Designing a minibinder against an Acidobacteriota anti-sigma factor antagonist

The target is an anti-sigma factor antagonist from Acidobacteriota, or possibly one domain of it. The site spans several helices and their adjoining loops, mixing hydrophobic patches with polar and charged side chains.

Target sequence: MRARAMQASVRQSGNATIVDVVGDIDLENSPRLRKTLLEALRQAPRVIVNLQQVGYIDSSGIASLVEGLKESQTRKTRFILFGLSKAAREVFRLTRLIHVFEVYETEEQALAA

The starting binder has 65 residues and three helices: DLFELLKKMDRKQIVFYLAYYIYRYLLIYKKLKNSKELKRYYKAFMRLYKKYGDDFKKIIKEYFA

Here is the predicted structure of the unmutated complex.
């Protein structure tokens, strides 16, 4: 049984690609997330990652996001996050990553950025 | 600057660096004390430590010593 399967789906909104992530991001599935993010970054000037339905993200998941950010700087695309859980936001703040990423609370805020 | 440091790292280095950074935070500051999330982060750290021990220690020594 594949309980806890993470799902990442892609949709368009204007010139932005939105990656909707559902489920926990951990060592087993973070490489698949990385692949989805890098592909989106190759194809759109703005990539927005919806984390509202992600209850847990560990260092491997955060590494996938960091790799997305690195790719965005190479391609000069925008890489935006929204919907960090309270726990994930605290981890981002304490590692000082909250200031490194563009982070918003809602899709509307991310699209308006 | 943390992001400048992370830009120089490959994926394994980033994973281990952040896992250790979060672990130190959990030990020192106990910010997620007694939460389900705290237990999951600690378990994730221990899994990496047990599985990759020597590689983990090498990266910690390189970036935190």
């Amino acid at each position: 049984m594949r309980a806890r399967a993470m799902q990442a789906s892609v949709r368009q909104s204007g010139n932005a690609t939105i990656v909707d992530v559902v489920g926990d991001i951990d060592l087993e599935n973070s490489p698949r997330l990385r692949k989805t993010l890098l592909e989106a970054l190759r194809q759109a000037p703005r990539v927005i990652v919806n984390l509202q339905q992600v209850g847990y993200i560990d260092s491997s998941g955060i590494a996938s996001l960091v790799e997305g950010l690195k790719e965005s700087q190479t391609r000069k695309t925008r890489f935006i996050l929204f919907g960090l859980s309270k726990a994930a936001r605290e981890v981002f703040r304490l590692t000082r990553l909250i200031h490194v990423f563009e982070v918003y609370e809602t899709e509307e805020q991310a699209l308006a950025a | 600057d943390l992001f400048e440091l992370l830009k120089k790292m490959d994926r394994k280095q980033i994973v281990f660096y952040l896992a250790y950074y979060i672990y130190r935070y959990l030990l020192i500051y106990k910010k997620l004390k007694n939460s389900k999330e705290l237990k999951r982060y600690y378990k994730a750290f221990m899994r990496l430590y047990k599985k990759y021990g020597d590689d983990f220690k090498k990266i910690i020594k390189e970036y935190f010593a």

All structures and outcomes here are computed rather than measured, with each effect reflecting how a predictive model judges the interface. Mutations are always in the binder, and each candidate is built on and compared with the current lead, initially the starting design.

1. L6Q+K31S+Y41A is predicted to be severely damaging, and no reliable pose emerges. In the starting design, binder L6 rests on target V66, while binder Y41 covers target Y56, I57, D58 and V91 and hydrogen-bonds to the I57 backbone. Binder K31 has no steady contact. Stripping hydrophobic surface from two separate patches is a plausible cause.

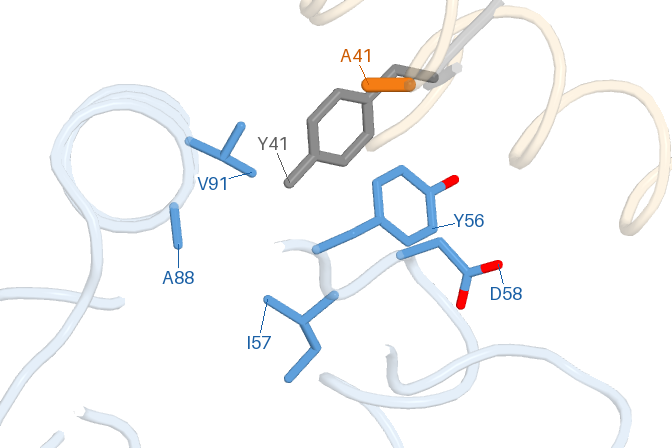
Y41A overlaid on the earlier pose near target Y56, I57, D58 and V91, with the old side chain gray, the new one orange and target residues blue. Each close-up shows one of several predicted models, with close polar atoms joined by dashes; the text counts only contacts that most of the models share.

2. M9R+L18G+Y25D comes out far behind in the prediction, again without a dependable pose. Binder L18 normally lies against target S59, I62 and L97, and binder Y25 against target L94; binder M9 bonds through its backbone to target K70. Glycine probably leaves a cavity and weakens helix 2, while aspartate is a poor partner for leucine.

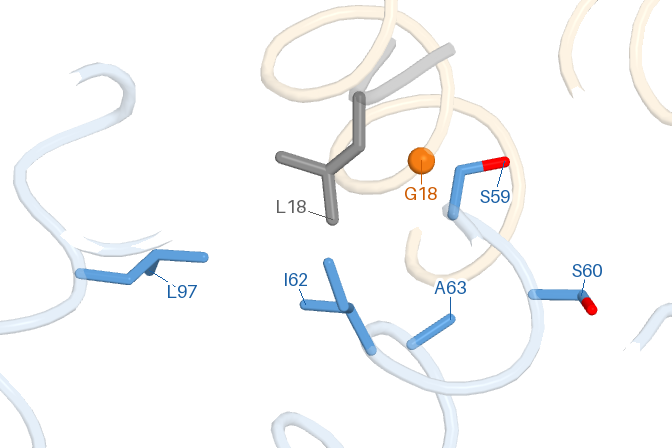
L18G overlaid on the earlier pose near target S59, I62 and L97.

3. V15I+R47K is a better predicted binder and becomes the current lead. Binder I15 keeps valine's backbone hydrogen bond to target S59 and its packing on S60, and now also reaches A63. Binder position 47 has no steady contact before or after, so the extra methyl group is the likelier explanation, although it is not tested alone.

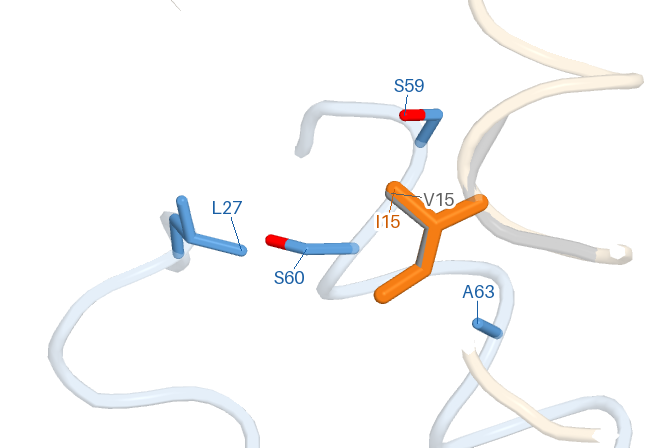
V15I beside target S59, S60 and A63.

4. L2V+R11F+E37N is predicted to be advantageous and is carried forward. Binder R11 made hydrogen bonds and a salt bridge to target E67, but sat close to the positive target R34. Phenylalanine trades these for broad packing on target S30, P31, R34, A63, S64 and E67, plausibly relieving repulsion too. Binder N37 gains contact with target Y56, and binder V2 still touches target R96 and L97. The credit cannot be divided.

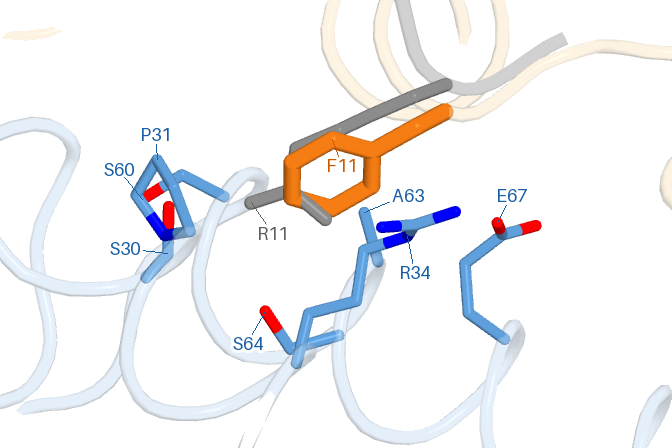
R11F among target S30, P31, R34, A63, S64 and E67.

5. V2Q+A19P is a much poorer predicted binder, with no trustworthy pose. Glutamine puts a polar group where binder V2 meets target R96 and L97. Binder A19 only grazes target S59, but proline there could distort helix 2 amid its contacting residues.

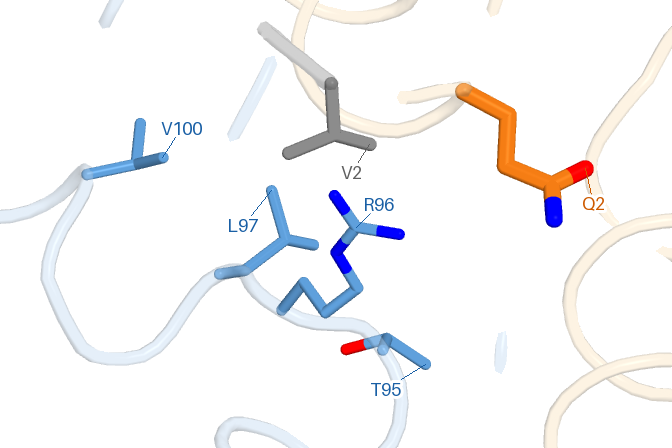
V2Q overlaid on the earlier pose near target R96 and L97.

6. F3Y+Y21P+Y41Q+A65N is predicted to be tolerated, leaving the lead unchanged. Binder Y3 loses target V66 but adds hydrogen bonds to Q73 and the K70 backbone. Binder P21 gives up target T95, and binder N65 stays off the interface. Binder Q41 loses target V91 yet retains Y56, D58 and the bond to the I57 backbone. Gains may be offsetting losses.

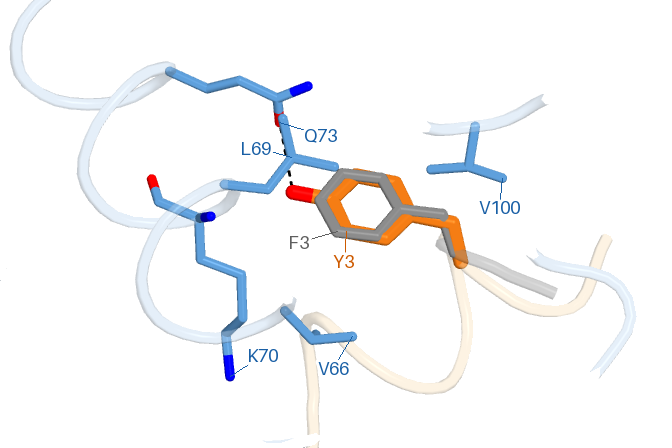
F3Y beside target V66, L69, K70, Q73 and V100.

7. Y21I+K30G+Y41N comes out behind in the prediction. Binder I21 only brushes target L94 and T95, and binder position 30 still makes no steady contact. Binder N41 keeps the same partners as the tolerated glutamine, so its own contacts do not explain the drop. Binder I22, however, loses target S59 and V91, which may matter.

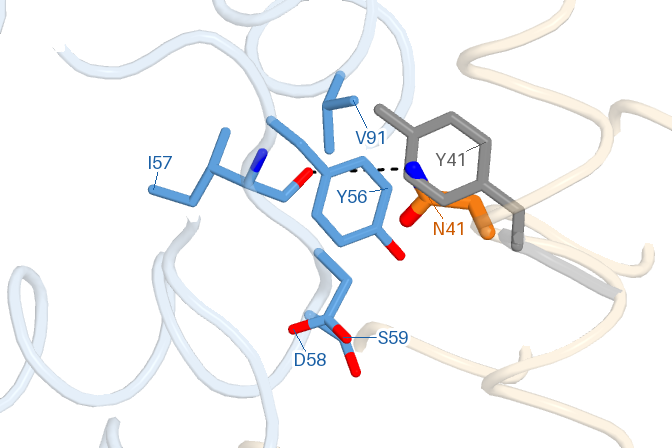
Y41N beside target Y56, I57, D58 and V91.

8. R40F+A44V is predicted to be strongly damaging. Binder F40 still meets target Y56 but cannot reproduce arginine's salt bridge to target D24. Binder V44 adds little contact, while binder L18 and I22 both lose target S59. The missing charge pair and crowding at position 44 are both possible causes.

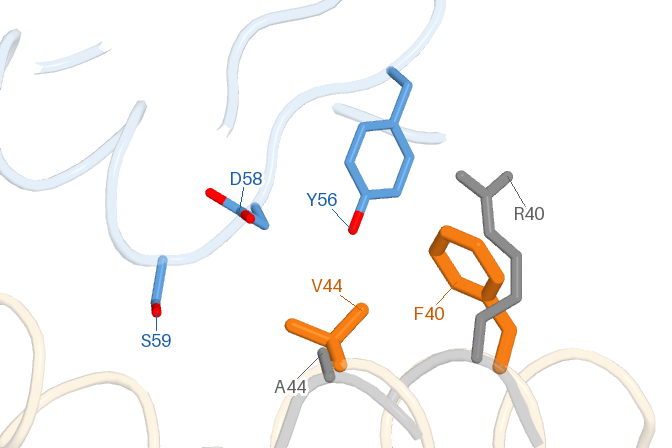
R40F+A44V near target Y56, D58 and S59, with the old binder overlaid on the new pose.

9. Y21Q+K31L comes out level in the prediction and is not kept. Binder Q21 still lies on target T95 and adds a hydrogen bond to the L94 backbone. At binder position 31, leucine touches target L94 just as lysine does. Position 21 apparently needs no aromatic ring.

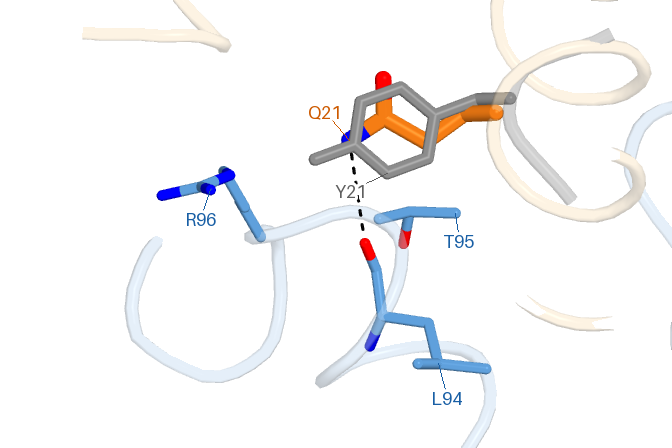
Y21Q beside target L94 and T95.

10. A19G+N34K+Y41N is a poorer predicted binder. Binder G19, like alanine, hardly meets target S59, and binder position 34 has no steady partner. Binder N41 holds target D58 and the I57 backbone but loses Y56 and V91. As in candidate 7, binder I22 loses target S59 and V91, suggesting that asparagine at 41 alters how helix 2 sits.

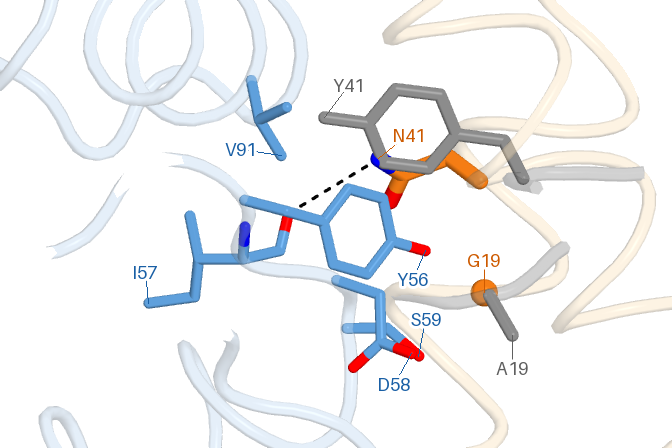
Y41N+A19G near target Y56, I57, D58, S59 and V91.

11. D10N+K30G+S35N+M46K comes out ahead in the prediction and takes over as the current lead. Where serine had no steady contact, binder N35 packs against target A87 and hydrogen-bonds to its backbone and to target E90. Binder K36 also reaches target A87. The other mutated positions remain without steady contacts, so better anchoring of this loop is a reasonable inference.

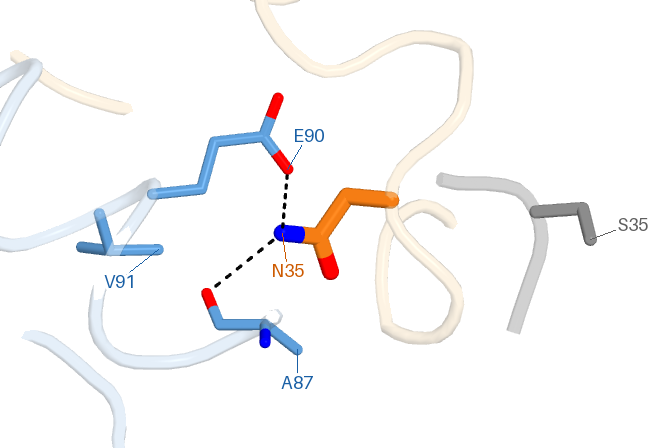
S35N beside target A87 and E90, with the old binder overlaid on the new pose.

12. M9R+I22V+Y41F+A44L is predicted to be highly damaging and yields no convincing pose. Valine shortens binder I22, which rests on target V91, and phenylalanine removes the hydroxyl of binder Y41. Leucine adds bulk where binder A44 skims target Y56 and D58. M9R, at the backbone contact with target K70, also appeared in candidate 2, but no single cause can be isolated.

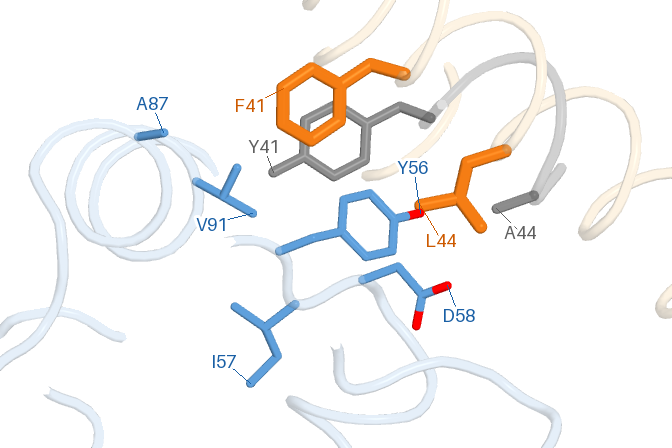
Y41F+A44L overlaid on the earlier pose near target Y56, I57, D58 and V91.

13. I28K+L38A+F56L is a better predicted binder and is adopted as the current lead. None of these binder positions steadily touches the target before or after, and binder L18 and Y21 actually lose contacts with target T95 and L94, respectively. The contacts do not explain the gain; an effect on the binder's own fold is possible.

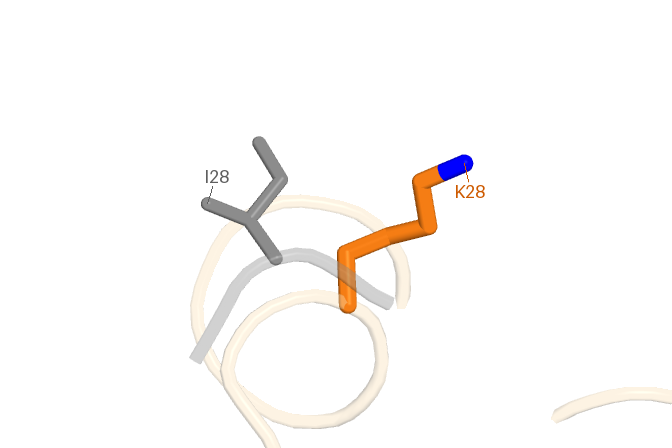
I28K, with no target residue close enough to be drawn.

14. F11N+L18F+L32F+A44N falls behind in the prediction. Binder N11 hydrogen-bonds to target R34 and E67 but surrenders the ring's broad packing. That loss may outweigh the additions: binder F18 reaches target T95, binder F32 moves from target E90 to V91 and L94, and binder N44 bonds to target S59.

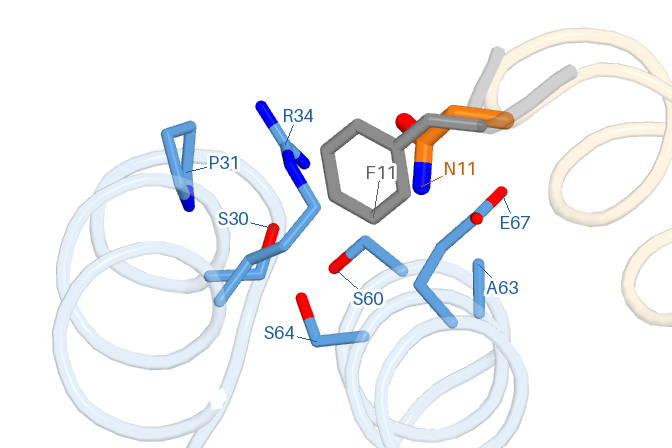
F11N among target S30, P31, R34, A63, S64 and E67.

15. F11M+A19F+L32F is a far poorer predicted binder. Binder M11 keeps much of the ring's footprint but misses target S30 and P31. Binder F32 adds target V91 and L94. Binder F19 presses against target D58 and S59, and the backbone bond to S59 shifts from binder I15 to L18, suggesting that the added bulk displaces helix 2.

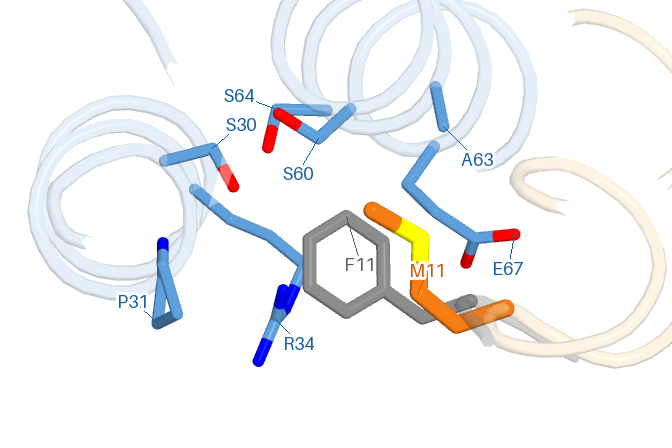
F11M among target S30, P31, R34, A63, S64 and E67.

16. I14S+K31L is predicted to be tolerated, and the current lead stays. Binder I14 packs against target A63 and V66, whereas serine only just reaches A63. Binder position 31 remains marginal to target E90 and L94. Binder L18 picks up target A63, perhaps compensating for the smaller side chain.

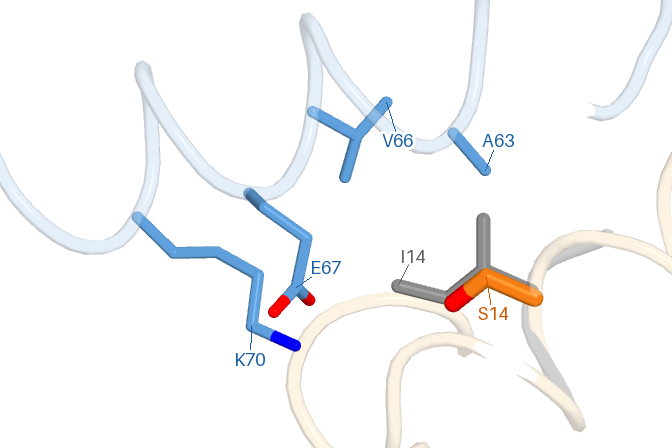
I14S near target A63 and V66.

17. L26G+N37D+R40L+Y41L comes out well behind in the prediction, by a large margin. Binder G26 nearly loses target L94, and binder D37 leaves target G55 and Y56 for A87. Binder L40 forfeits the salt bridge to target D24, binder L41 retains only target D58, and binder N35 lets go of target A87 and E90. The combined losses probably loosen this whole end of the interface.

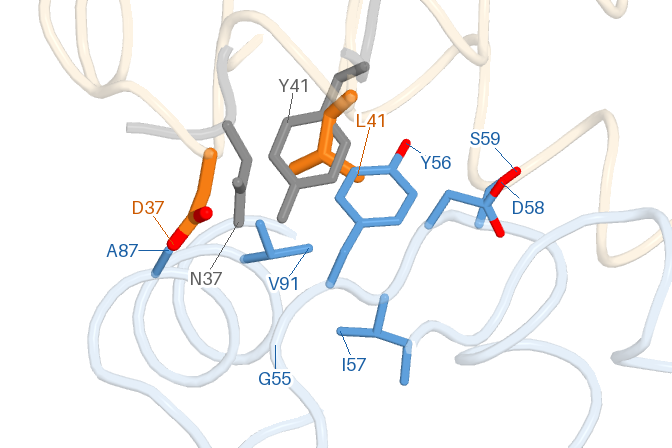
Y41L+N37D near target G55, Y56, I57, D58, A87 and V91.

18. L6D+N35E+N37F is predicted to be very damaging. Binder D6 no longer holds hydrophobic target V66. Binder E35 loses target A87 and E90, possibly repelled by the latter. Binder F37 packs on target Y56, A87 and V91 but gives up asparagine's bond to the G55 backbone, and the added packing appears insufficient to compensate.

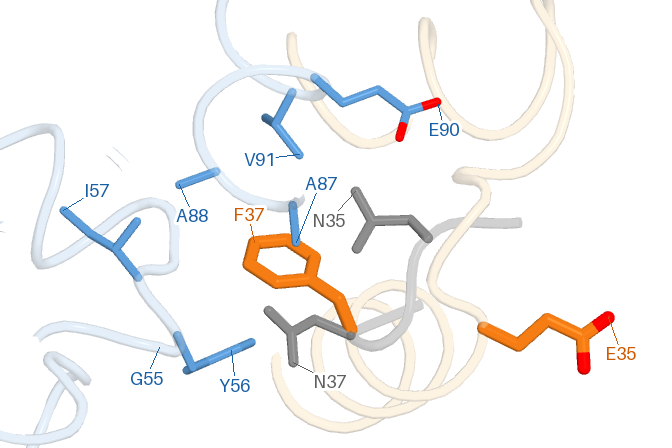
N37F+N35E near target G55, Y56, A87, E90 and V91.

The best design overall is candidate 13, which carries the mutations of candidates 3, 4 and 11 as well as its own. It is a far better predicted binder than the start, with a confidently modelled interface.

Final sequence: DVFELLKKMNFKQIIFYLAYYIYRYLLKYGKLKNNKNAKRYYKAFKKLYKKYGDDLKKIIKEYFA

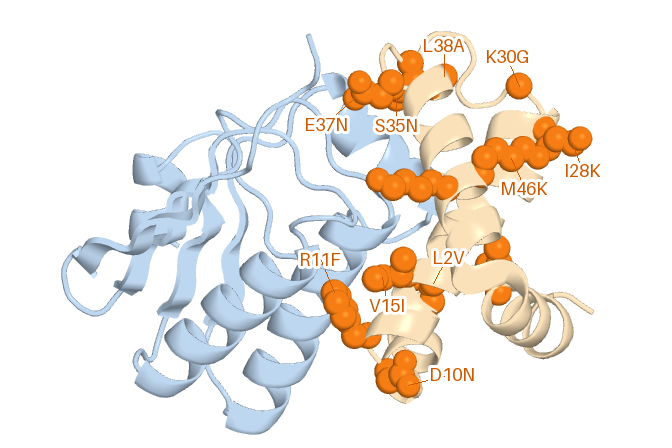
The final complex, with the target pale blue, the binder pale orange and side chains that differ from the start as orange spheres.

Although mutations were always tested in groups, the predictions favor a hydrophobic interface with polar anchors at one end. Binder V2, F3 and L6 cover the target patch around V66, L69, L97 and V100. Helix 2 does best with an aromatic ring at 11 over target P31, R34 and A63, and aliphatic residues at 15, 18, 22 and 26 along target S60, I62, V91 and L94.

For the anchors, the predictions favor asparagine at binder 35 for target A87 and E90, asparagine at 37 for target G55 and Y56, and arginine at 40 for target D24. Binder K47 also pairs with target E28 in the final model. Binder 41 is best left as tyrosine, bonded to the target I57 backbone, though glutamine is tolerated in one combination. Binder positions 14, 21 and 31 appear more forgiving.

The changes to avoid, judging from the poorer predicted binders, are polar residues at binder 2 and 6, glycine in place of the contacting leucines, acidic residues at 35 and 37, loss of R40, and replacement of the small alanines at 19 and 44.